The target was a bacterial sensory transduction regulator, or possibly one domain of it. The binding site lay mostly across a set of β-strands and their adjoining loops, where hydrophobic patches were bordered by polar and charged side chains.

Target sequence: MSDHNDIIDTLPIEELSTLLRQAGYRTNETEHNGSKQLLSASQGIGFAVRPGNTLGEGLLDFTISCALRVQGELPEGLIPAWNRGKRFSRLSRHGDFLVLEMDVIVAGGVRRAYVRANLEIWDRLLQEFLLYLRNYRDENRNESRDESHDKDDTPEHEQAISTEAAESDE

Starting design, a 64-residue minibinder: MNMEVDEKKYNLIEKYVKSKSEKEKEKIIEELREHYKKKYGEDLTLREAYFLLNVAFLVYYAQQ

A model of the two together, with the target as the first chain:
């Protein structure tokens, strides 16, 4: 059954966990307030896979998300430029957290190779997102280096993006 | 046992999200570091503590 290259239109969370492990991710299942998620990490960033719609015990779709805490104000163009210029994901802000997300649909029929391909896309998005944030911080730092004309009312002086990412698994 | 670790971590993220003070947020990070030292004997770096905060936020965020 699952060893064939069959078309699937639902995916149990346990099988999704297996696919993640086969792709080289370490996964832990968590449950808080009745909601199950898979937690993982890649490239020093923690991410979660949360169920979307379900049919029976299987997922019809799911969302992969990561969050990075940021200090201070974000530049006004950081989020819109990502969303305008990048495919396959969305970027949003929730309080102190930048959230990058990607939805995966199983409903309608896919092969497991499709799910694996989406996991590969997610890994590349994480890498691209980290580089995007670092490049954006470097550009803002360079642009603001000349703000000695005023020290107390220079608003862009504090717009450096500071994100925290740590790798905890080995 | 896992319920207690998850409960403390999720209580801290809720406090963090509701906090209006950067100094209070810094104290919450130190509480997370102390929790891991007491529970697991781990001396988290600041970077590791924020990593754990980010993951805890994803769980909190899914509940909203």
């Amino acid at each position: 059954m699952s060893d064939h290259n069959d078309i699937i239109d639902t995916l149990p969370i346990e099988e999704l966990s297996t696919l993640l492990r086969q792709a080289g991710y370490r996964t832990n299942e968590t449950e808080h307030n009745g909601s199950k998620q898979l937690l993982s990490a890649s490239q020093g960033i923690g991410f979660a896979v949360r169920p979307g719609n379900t049919l029976g015990e299987g997922l019809l779709d799911f969302t992969i998300s990561c969050a990075l805490r940021v200090q201070g104000e974000l530049p006004e163009g950081l989020i819109p430029a990502w969303n305008r210029g990048k495919r396959f994901s969305r970027l949003s802000r929730h309080g102190d957290f930048l959230v990058l997300e990607m939805d995966v649909i199983v409903a309608g029929g896919v092969r497991r190779a499709y799910v694996r391909a989406n996991l590969e896309i997610w890994d590349r998005l994480l890498q691209e997102f980290l580089l995007y944030l670092r490049n954006y911080r470097d550009e803002n730092r360079n642009e603001s280096r000349d703000e000695s004309h005023d020290k107390d009312d220079t608003p862009e002086h504090e717009q450096a993006i500071s994100t925290e990412a740590a790798e905890s698994d080995e | 046992m896992n319920m207690e670790v998850d409960e403390k971590k999720y209580n801290l993220i809720e406090k963090y999200v509701k906090s209006k003070s950067e100094k209070e947020k810094e104290k919450i990070i130190e509480e997370l570091r102390e929790h891991y030292k007491k529970k697991y004997g781990e001396d988290l770096t600041l970077r590791e503590a924020y990593f754990l905060l980010n993951v805890a936020f994803l769980v909190y965020y899914a509940q909203q």

The binder's third helix lay along the strands, from target Gly46 and Ala67 to His94 and Glu101. Its first helix reached target His32 and Phe97, and its second approached Asp96. All structures and effects described here were computed by predicting each complex and evaluating its interface, not measured. Each candidate was made from, and compared with, the best design so far, called the parent sequence.

## Candidate 1: positions 47 and 57

Changing Arg47 to Phe and Phe57 to Leu, both in helix 3, was predicted to destabilize the complex greatly. Arg47 had only grazed the target's C-terminal tail, whereas Phe57 had rested against target Ala67 and Phe97. No reliable binding arrangement emerged, so the loss of a charge could not be separated from the loss of a ring.

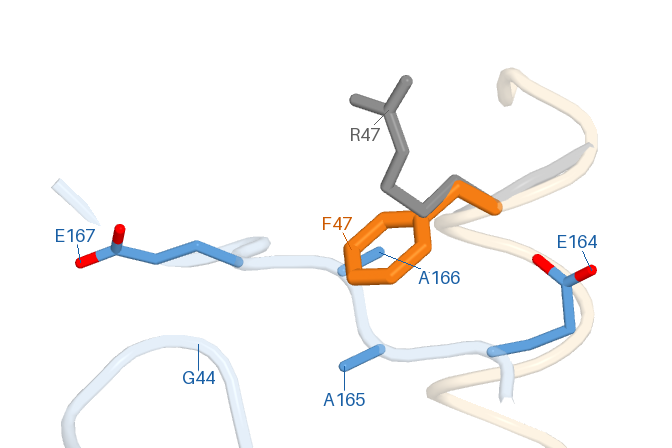
Arg47 to Phe, overlaid on the parent pose near target Glu164, Ala165 and Ala166, with the old side chain gray, the new one orange and target residues blue. Dashes in these pictures mark polar contacts in a single prediction; the text counts only contacts that most of the models share.

## Candidate 2: positions 55 and 61

With Val55 changed to Phe and Tyr61 to Asp in helix 3, a much weaker binder was expected. Val55 had contacted target Leu39 and Gly46, and Tyr61 had hydrogen-bonded to target His94 and Glu101. The candidate's placement was uncertain, but a bulky ring might have crowded the first site, and a carboxylate might have repelled Glu101.

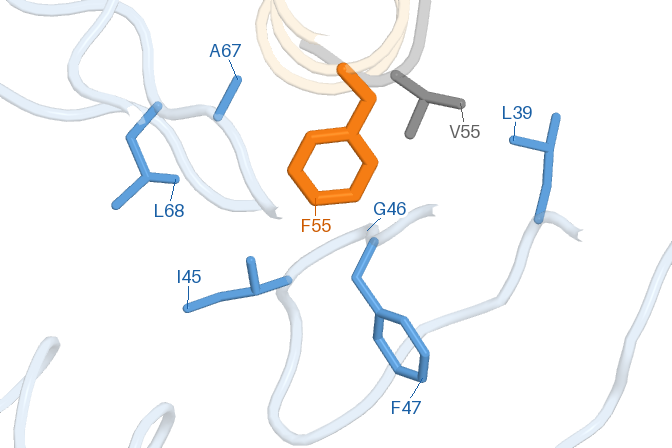
Val55 to Phe, overlaid on the parent pose near target Leu39, Gly46 and Phe47.

## Candidate 3: position 58

Leu58 to Phe, in helix 3, came out far behind in the prediction. The leucine had nestled among target Phe47, Ala48, Ser65, Cys66 and Ala67. No dependable pose was found with phenylalanine, suggesting that this patch of mostly small residues could not accommodate a rigid ring.

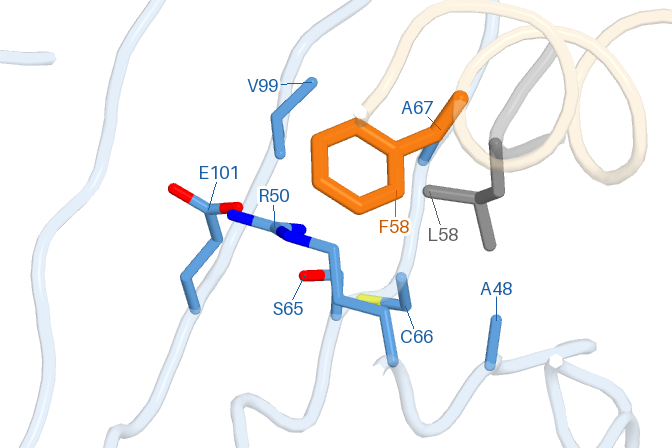
Leu58 to Phe, overlaid on the parent pose among target Ala48, Ser65, Cys66 and Ala67.

## Candidate 4: position 47

Arg47 to Ile was predicted to diminish binding sharply, and the binder could no longer be placed with confidence. The arginine's faint contact with target Glu164, Ala165 and Ala166 did not explain so large an effect. Its charge may have mattered to the acidic tail or to the binder's own fold.

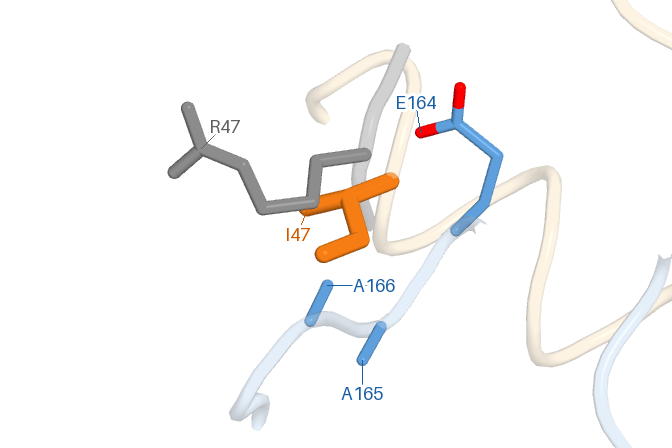
Arg47 to Ile, overlaid on the parent pose beside target Glu164, Ala165 and Ala166.

## Candidate 5: position 62

Ala62 to Ser, near the end of helix 3, was predicted to stabilize the complex. Alanine had scarcely reached target Gln37 and Arg50, whereas serine hydrogen-bonded to Gln37 and lay against Arg50. A hydroxyl apparently suited this polar edge while adding little bulk. This candidate became the parent sequence.

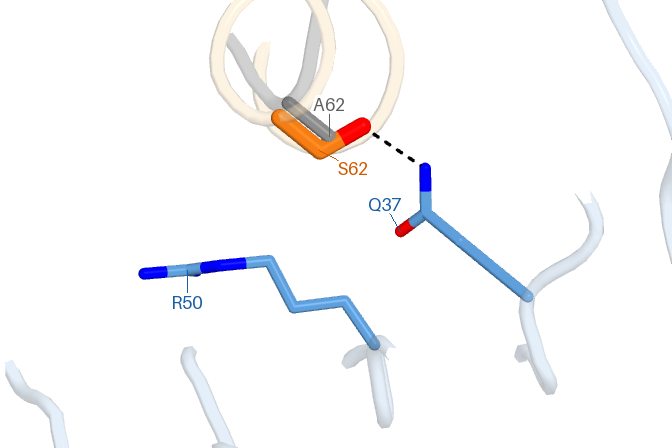
Ala62 to Ser beside target Gln37 and Arg50.

## Candidate 6: position 63

Shortening Gln63 to Asn, at the binder's C-terminal end, gave what was expected to be a weaker binder. Glutamine had hydrogen-bonded to target Asn33 and the backbone of His32, while asparagine bonded to Ser35 instead. The amide was the same, so its reach probably made the difference.

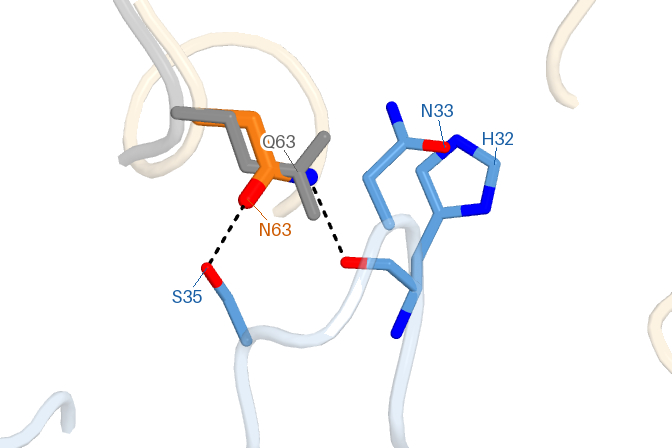
Gln63 to Asn near target His32, Asn33 and Ser35.

## Candidate 7: positions 61 and 63

Tyr61 to Leu, combined with Gln63 to Asn, fell far behind in the prediction. Tyrosine had covered target His94, Val99 and Glu101 and hydrogen-bonded to the glutamate, but leucine only brushed Arg50 and His94. Asn63 kept the His32 backbone bond here, though not the bond to Asn33. Since Asn63 alone had cost less, losing the tyrosine probably deepened the deficit.

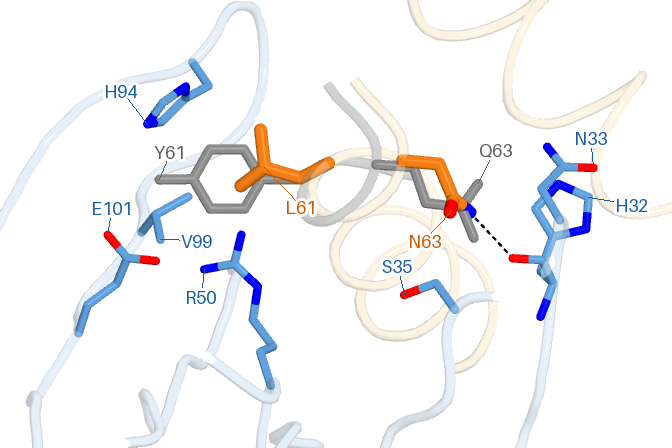
Tyr61 to Leu and Gln63 to Asn, with target His32, Asn33, His94, Val99 and Glu101.

## Candidate 8: positions 36 and 61

Tyr36 to Asp in helix 2 and Tyr61 to Ser in helix 3 were together predicted to destabilize the complex severely. No trustworthy pose resulted. Serine retained a hydroxyl but lacked the ring that had carried it to target Glu101. Tyr36 had made no consistent target contact, although replacing it could have disturbed the binder's fold.

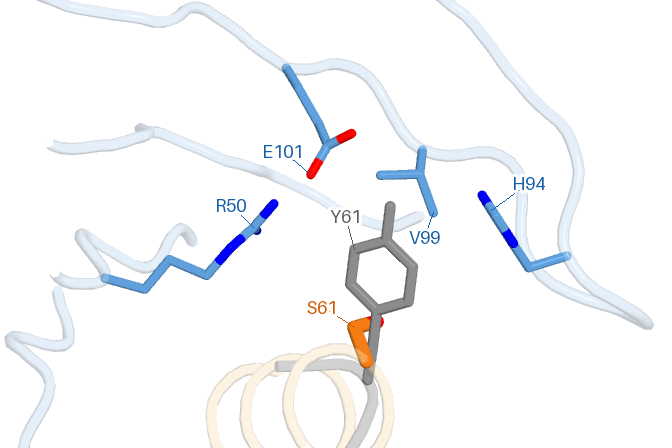
Tyr61 to Ser, overlaid on the parent pose near target His94, Val99 and Glu101.

## Candidate 9: position 7

Glu7 to Gln, in helix 1, was predicted to diminish binding. A marginal contact with target His32 disappeared. Binder Ile13, Phe51 and Val55 also lost contact with target Phe97, Ile45 and Gly46, respectively, although binder Lys25 drew against Asp96. Removing the charge may have altered how the binder sat.

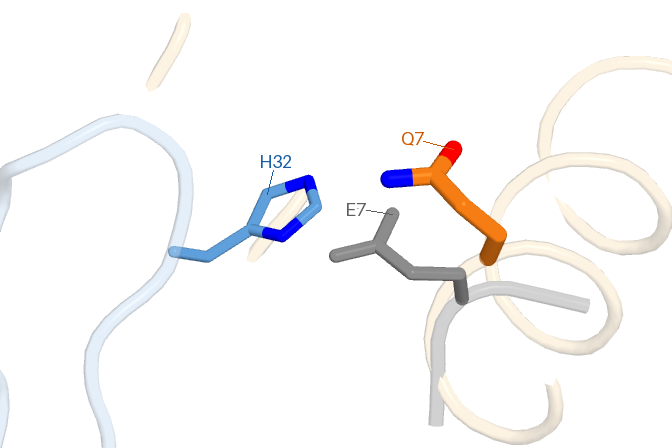
Glu7 to Gln near target His32.

## Candidate 10: positions 3 and 55

Met3 to Phe in the N-terminal loop, with Val55 to Leu in helix 3, was expected to make a much stronger binder. Methionine had had no lasting contact, but phenylalanine settled against target Arg26, Asn28, Leu39, Ser40 and Ala41. Leu55 touched target Gly46 and Phe47, where valine had touched Leu39 and Gly46.

The pose shifted, and the backbones of binder Met1 and Val5 formed hydrogen bonds to target Arg26 and Thr30. Binder Phe57 exchanged Ala67 for His94, and Ser62 left Arg50. The new ring may have anchored a loose terminus, but neither change was tested alone. Both were carried into the new parent sequence.

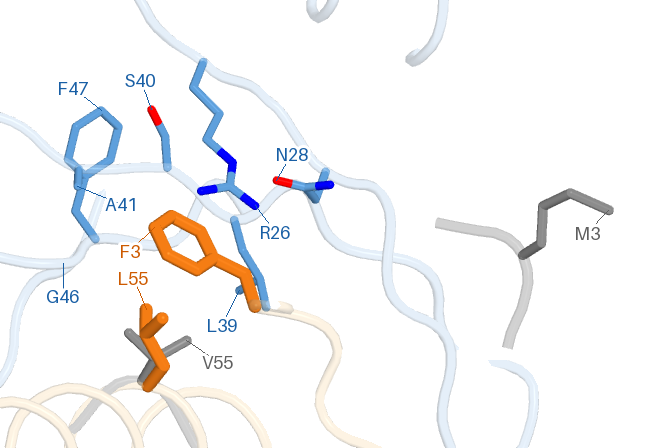
Met3 to Phe and Val55 to Leu, with the old binder overlaid on the new pose, near target Arg26, Asn28, Leu39, Gly46 and Phe47.

## Candidate 11: positions 7 and 10

Changing Glu7 to Leu and Tyr10 to Gly in helix 1 left the candidate behind in the prediction. Neither new residue maintained the earlier contact with target His32, and the backbone bond from binder Val5 to target Thr30 was lost. Glycine removed an aromatic surface and may have loosened the helix, though Leu7 could also have contributed.

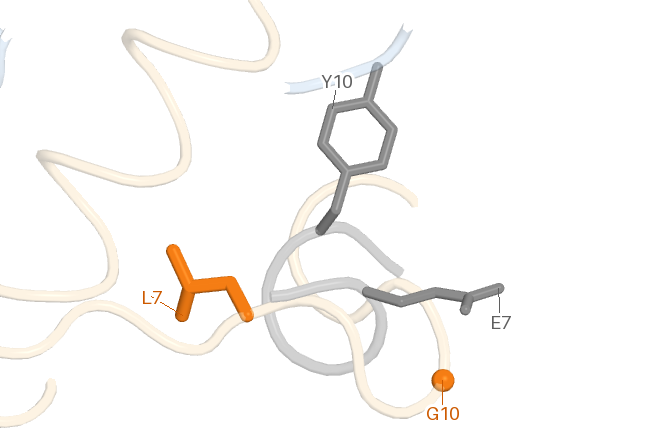
Tyr10 to Gly and Glu7 to Leu, with the old binder overlaid on the new pose and no target residue close enough to draw.

## Candidate 12: positions 46 and 47

A much weaker binder was expected from Leu46 to Val and Arg47 to Met in helix 3. Neither original residue had steadily contacted the target in this parent sequence, and Met47 merely skimmed target Thr163. The contacts did not account for the result, though every replacement of Arg47 had removed its charge and accompanied a large predicted loss.

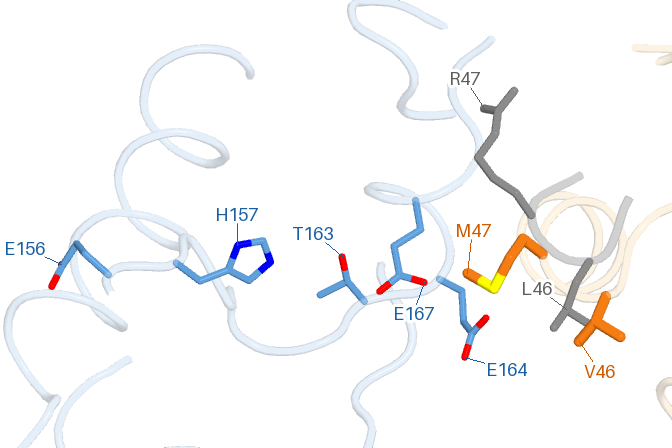
Arg47 to Met and Leu46 to Val near target Thr163 and Glu164.

## Candidate 13: positions 16 and 61

Tyr16 to Lys in helix 1, with Tyr61 to Val in helix 3, was predicted to diminish binding greatly. Tyr16 had hydrogen-bonded to target Arg69 and Asp96 and leaned on Phe97. The binder's position became uncertain, plausibly because lysine could not replace that aromatic packing and valine could not reach target Glu101.

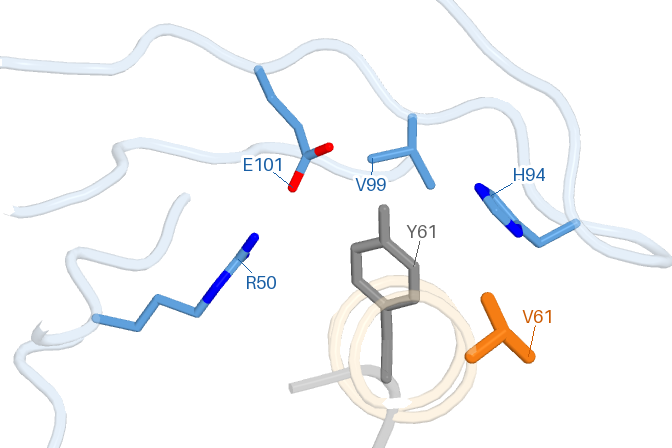
Tyr61 to Val, overlaid on the parent pose near target His94, Val99 and Glu101.

## Candidate 14: positions 22 and 53

The prediction put Glu22 to Asp in helix 2, with Leu53 to Met in helix 3, far behind. Glu22 had formed a salt bridge with target Arg69, despite lying near Asp96, and Leu53 had contacted target Phe97. Neither replacement held a steady contact, and binder Asn54 lost touch with target Leu68. Charge and hydrophobicity were preserved, so length or shape probably mattered.

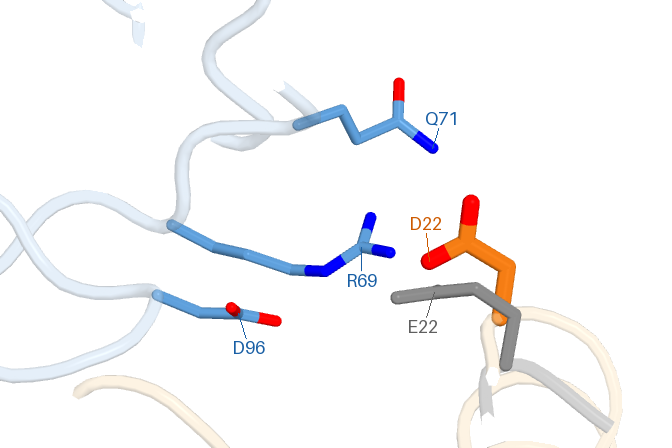
Glu22 to Asp near target Arg69, Gln71 and Asp96.

## Candidate 15: position 55

Leu55 to Phe was predicted to destabilize the complex markedly. The ring contacted target Leu39, Ser40 and Gly46 but gave up Phe47. Binder Phe3 lost its contacts with target Asn28 and Ser40, and Met1 lost its bond to Arg26. The larger residue apparently intruded on the surface used by the N-terminal loop.

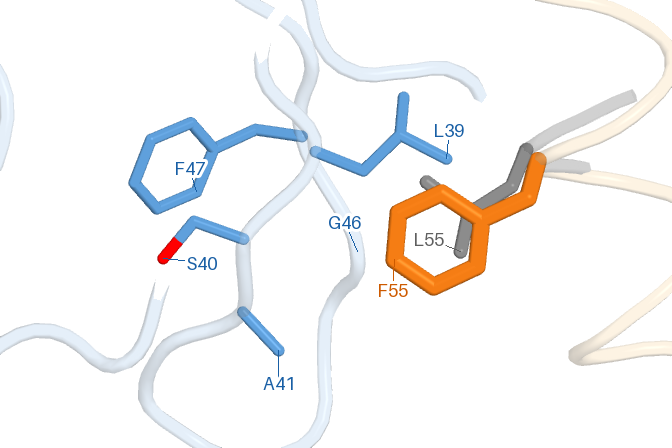
Leu55 to Phe among target Leu39, Ser40, Gly46 and Phe47.

## Candidate 16: positions 55 and 63

Pairing Leu55 to Phe with Gln63 to Ser also yielded a far weaker predicted binder, this time without a credible pose. Phe55 alone had been enough for a large loss. Serine was probably also too short to preserve glutamine's bonds to target His32 and Asn33.

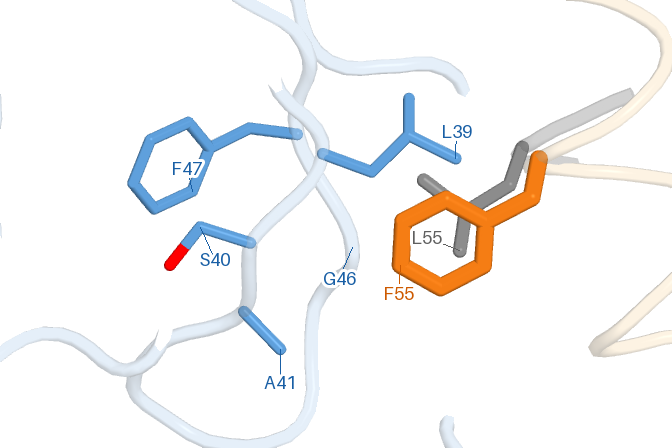
Leu55 to Phe near target Leu39, Ser40, Ala41, Gly46 and Phe47.

## Candidate 17: positions 50 and 57

Tyr50 to Phe and Phe57 to Tyr, both in helix 3, came out far behind in the prediction. The first removed the hydroxyl that had bonded to target Arg69, and the second added one to a ring lying against target His94 and Phe97. With the binding geometry unresolved, either could have been responsible.

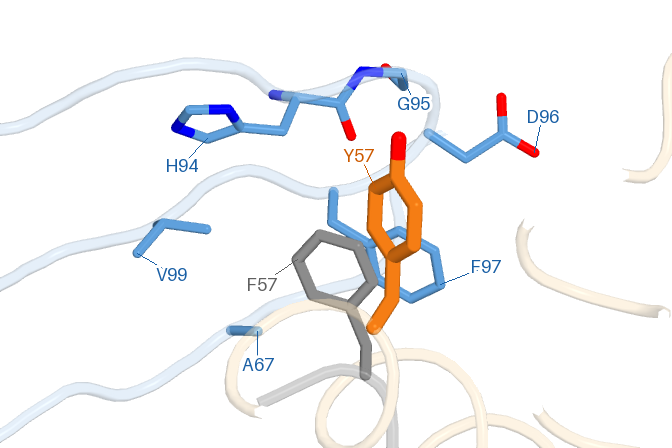
Phe57 to Tyr, overlaid on the parent pose near target His94, Asp96 and Phe97.

## Candidate 18: positions 5 and 25

Val5 to Ile in the N-terminal loop and Lys25 to Arg in helix 2 left predicted binding essentially unchanged. The backbone bond at position 5 moved from target Thr30 to His32, and arginine preserved the salt bridge to target Asp96. Binder Tyr16 lost its hold on Asp96, while Phe51 and Phe57 gained contacts with target Gly44 and Ala67. These differences may have balanced, and the parent sequence was retained.

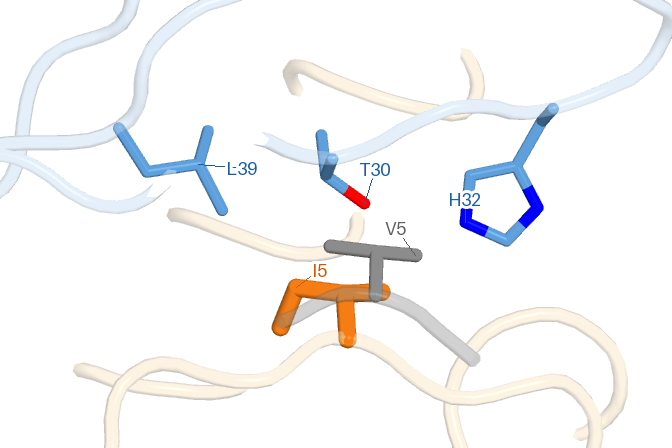
Val5 to Ile near target Thr30, His32 and Leu39.

## Candidate 19: positions 55 and 58

Leu55 to Pro and Leu58 to Tyr were predicted to diminish binding severely, and no convincing pose was obtained. Proline could have distorted helix 3 where it crossed target Gly46 and Phe47. Tyrosine, like phenylalanine earlier, was probably too bulky for the patch around target Ala48 and Ala67.

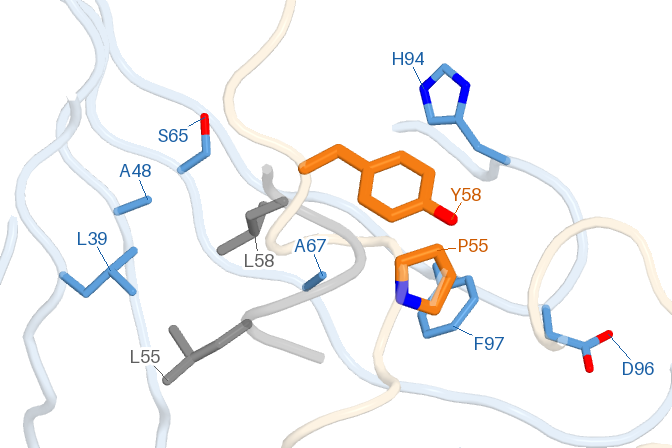
Leu58 to Tyr and Leu55 to Pro, overlaid on the parent pose near target Leu39, Ala48, Ser65 and Ala67.

## The resulting design

Candidate 10 was the best overall, carrying Met3 to Phe, Val55 to Leu and Ala62 to Ser. It was expected to be a much stronger binder than the starting design, and its interface was modelled with confidence.

Final sequence: MNFEVDEKKYNLIEKYVKSKSEKEKEKIIEELREHYKKKYGEDLTLREAYFLLNLAFLVYYSQQ

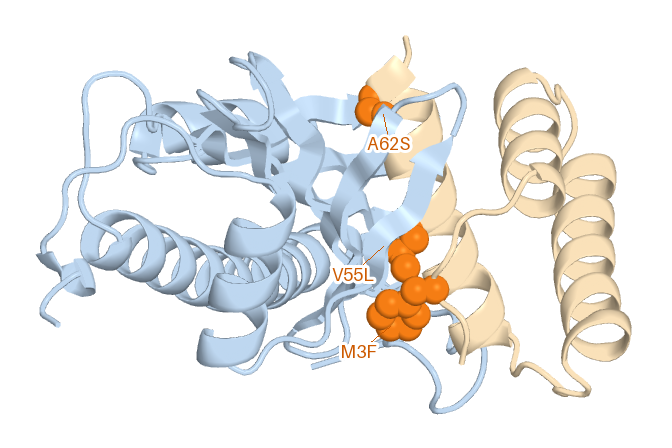
The final complex, with the target pale blue, the binder pale orange and side chains differing from the start shown as orange spheres.

## What the predictions favored

The predictions favored a helix presenting leucines to the target's strands: Leu58 over Ala48 and Ala67, and Leu55 over Gly46 and Phe47, the latter introduced together with Phe3 beside target Leu39 and Ala41. Binder Tyr16, Leu53 and Phe57 gathered around target Phe97, and Asn54 bonded to the backbone of Ala67 and Arg69.

At the edges, the predictions favored polar groups with the appropriate reach: Tyr61 for target Glu101, Ser62 for Gln37, and Gln63 for His32 and Asn33. The best design also met target Arg69 with Tyr50 and Glu22, and Asp96 with a positive residue at position 25, although these were varied only alongside other changes.

The clearest things to avoid were phenylalanine at 55 or 58 and a shorter amide at 63. Every candidate lacking Tyr61 also fell far behind in the prediction. Replacing Arg47 or Glu7 was disfavored despite their sparse contacts, a caution against assuming that peripheral residues can be changed freely.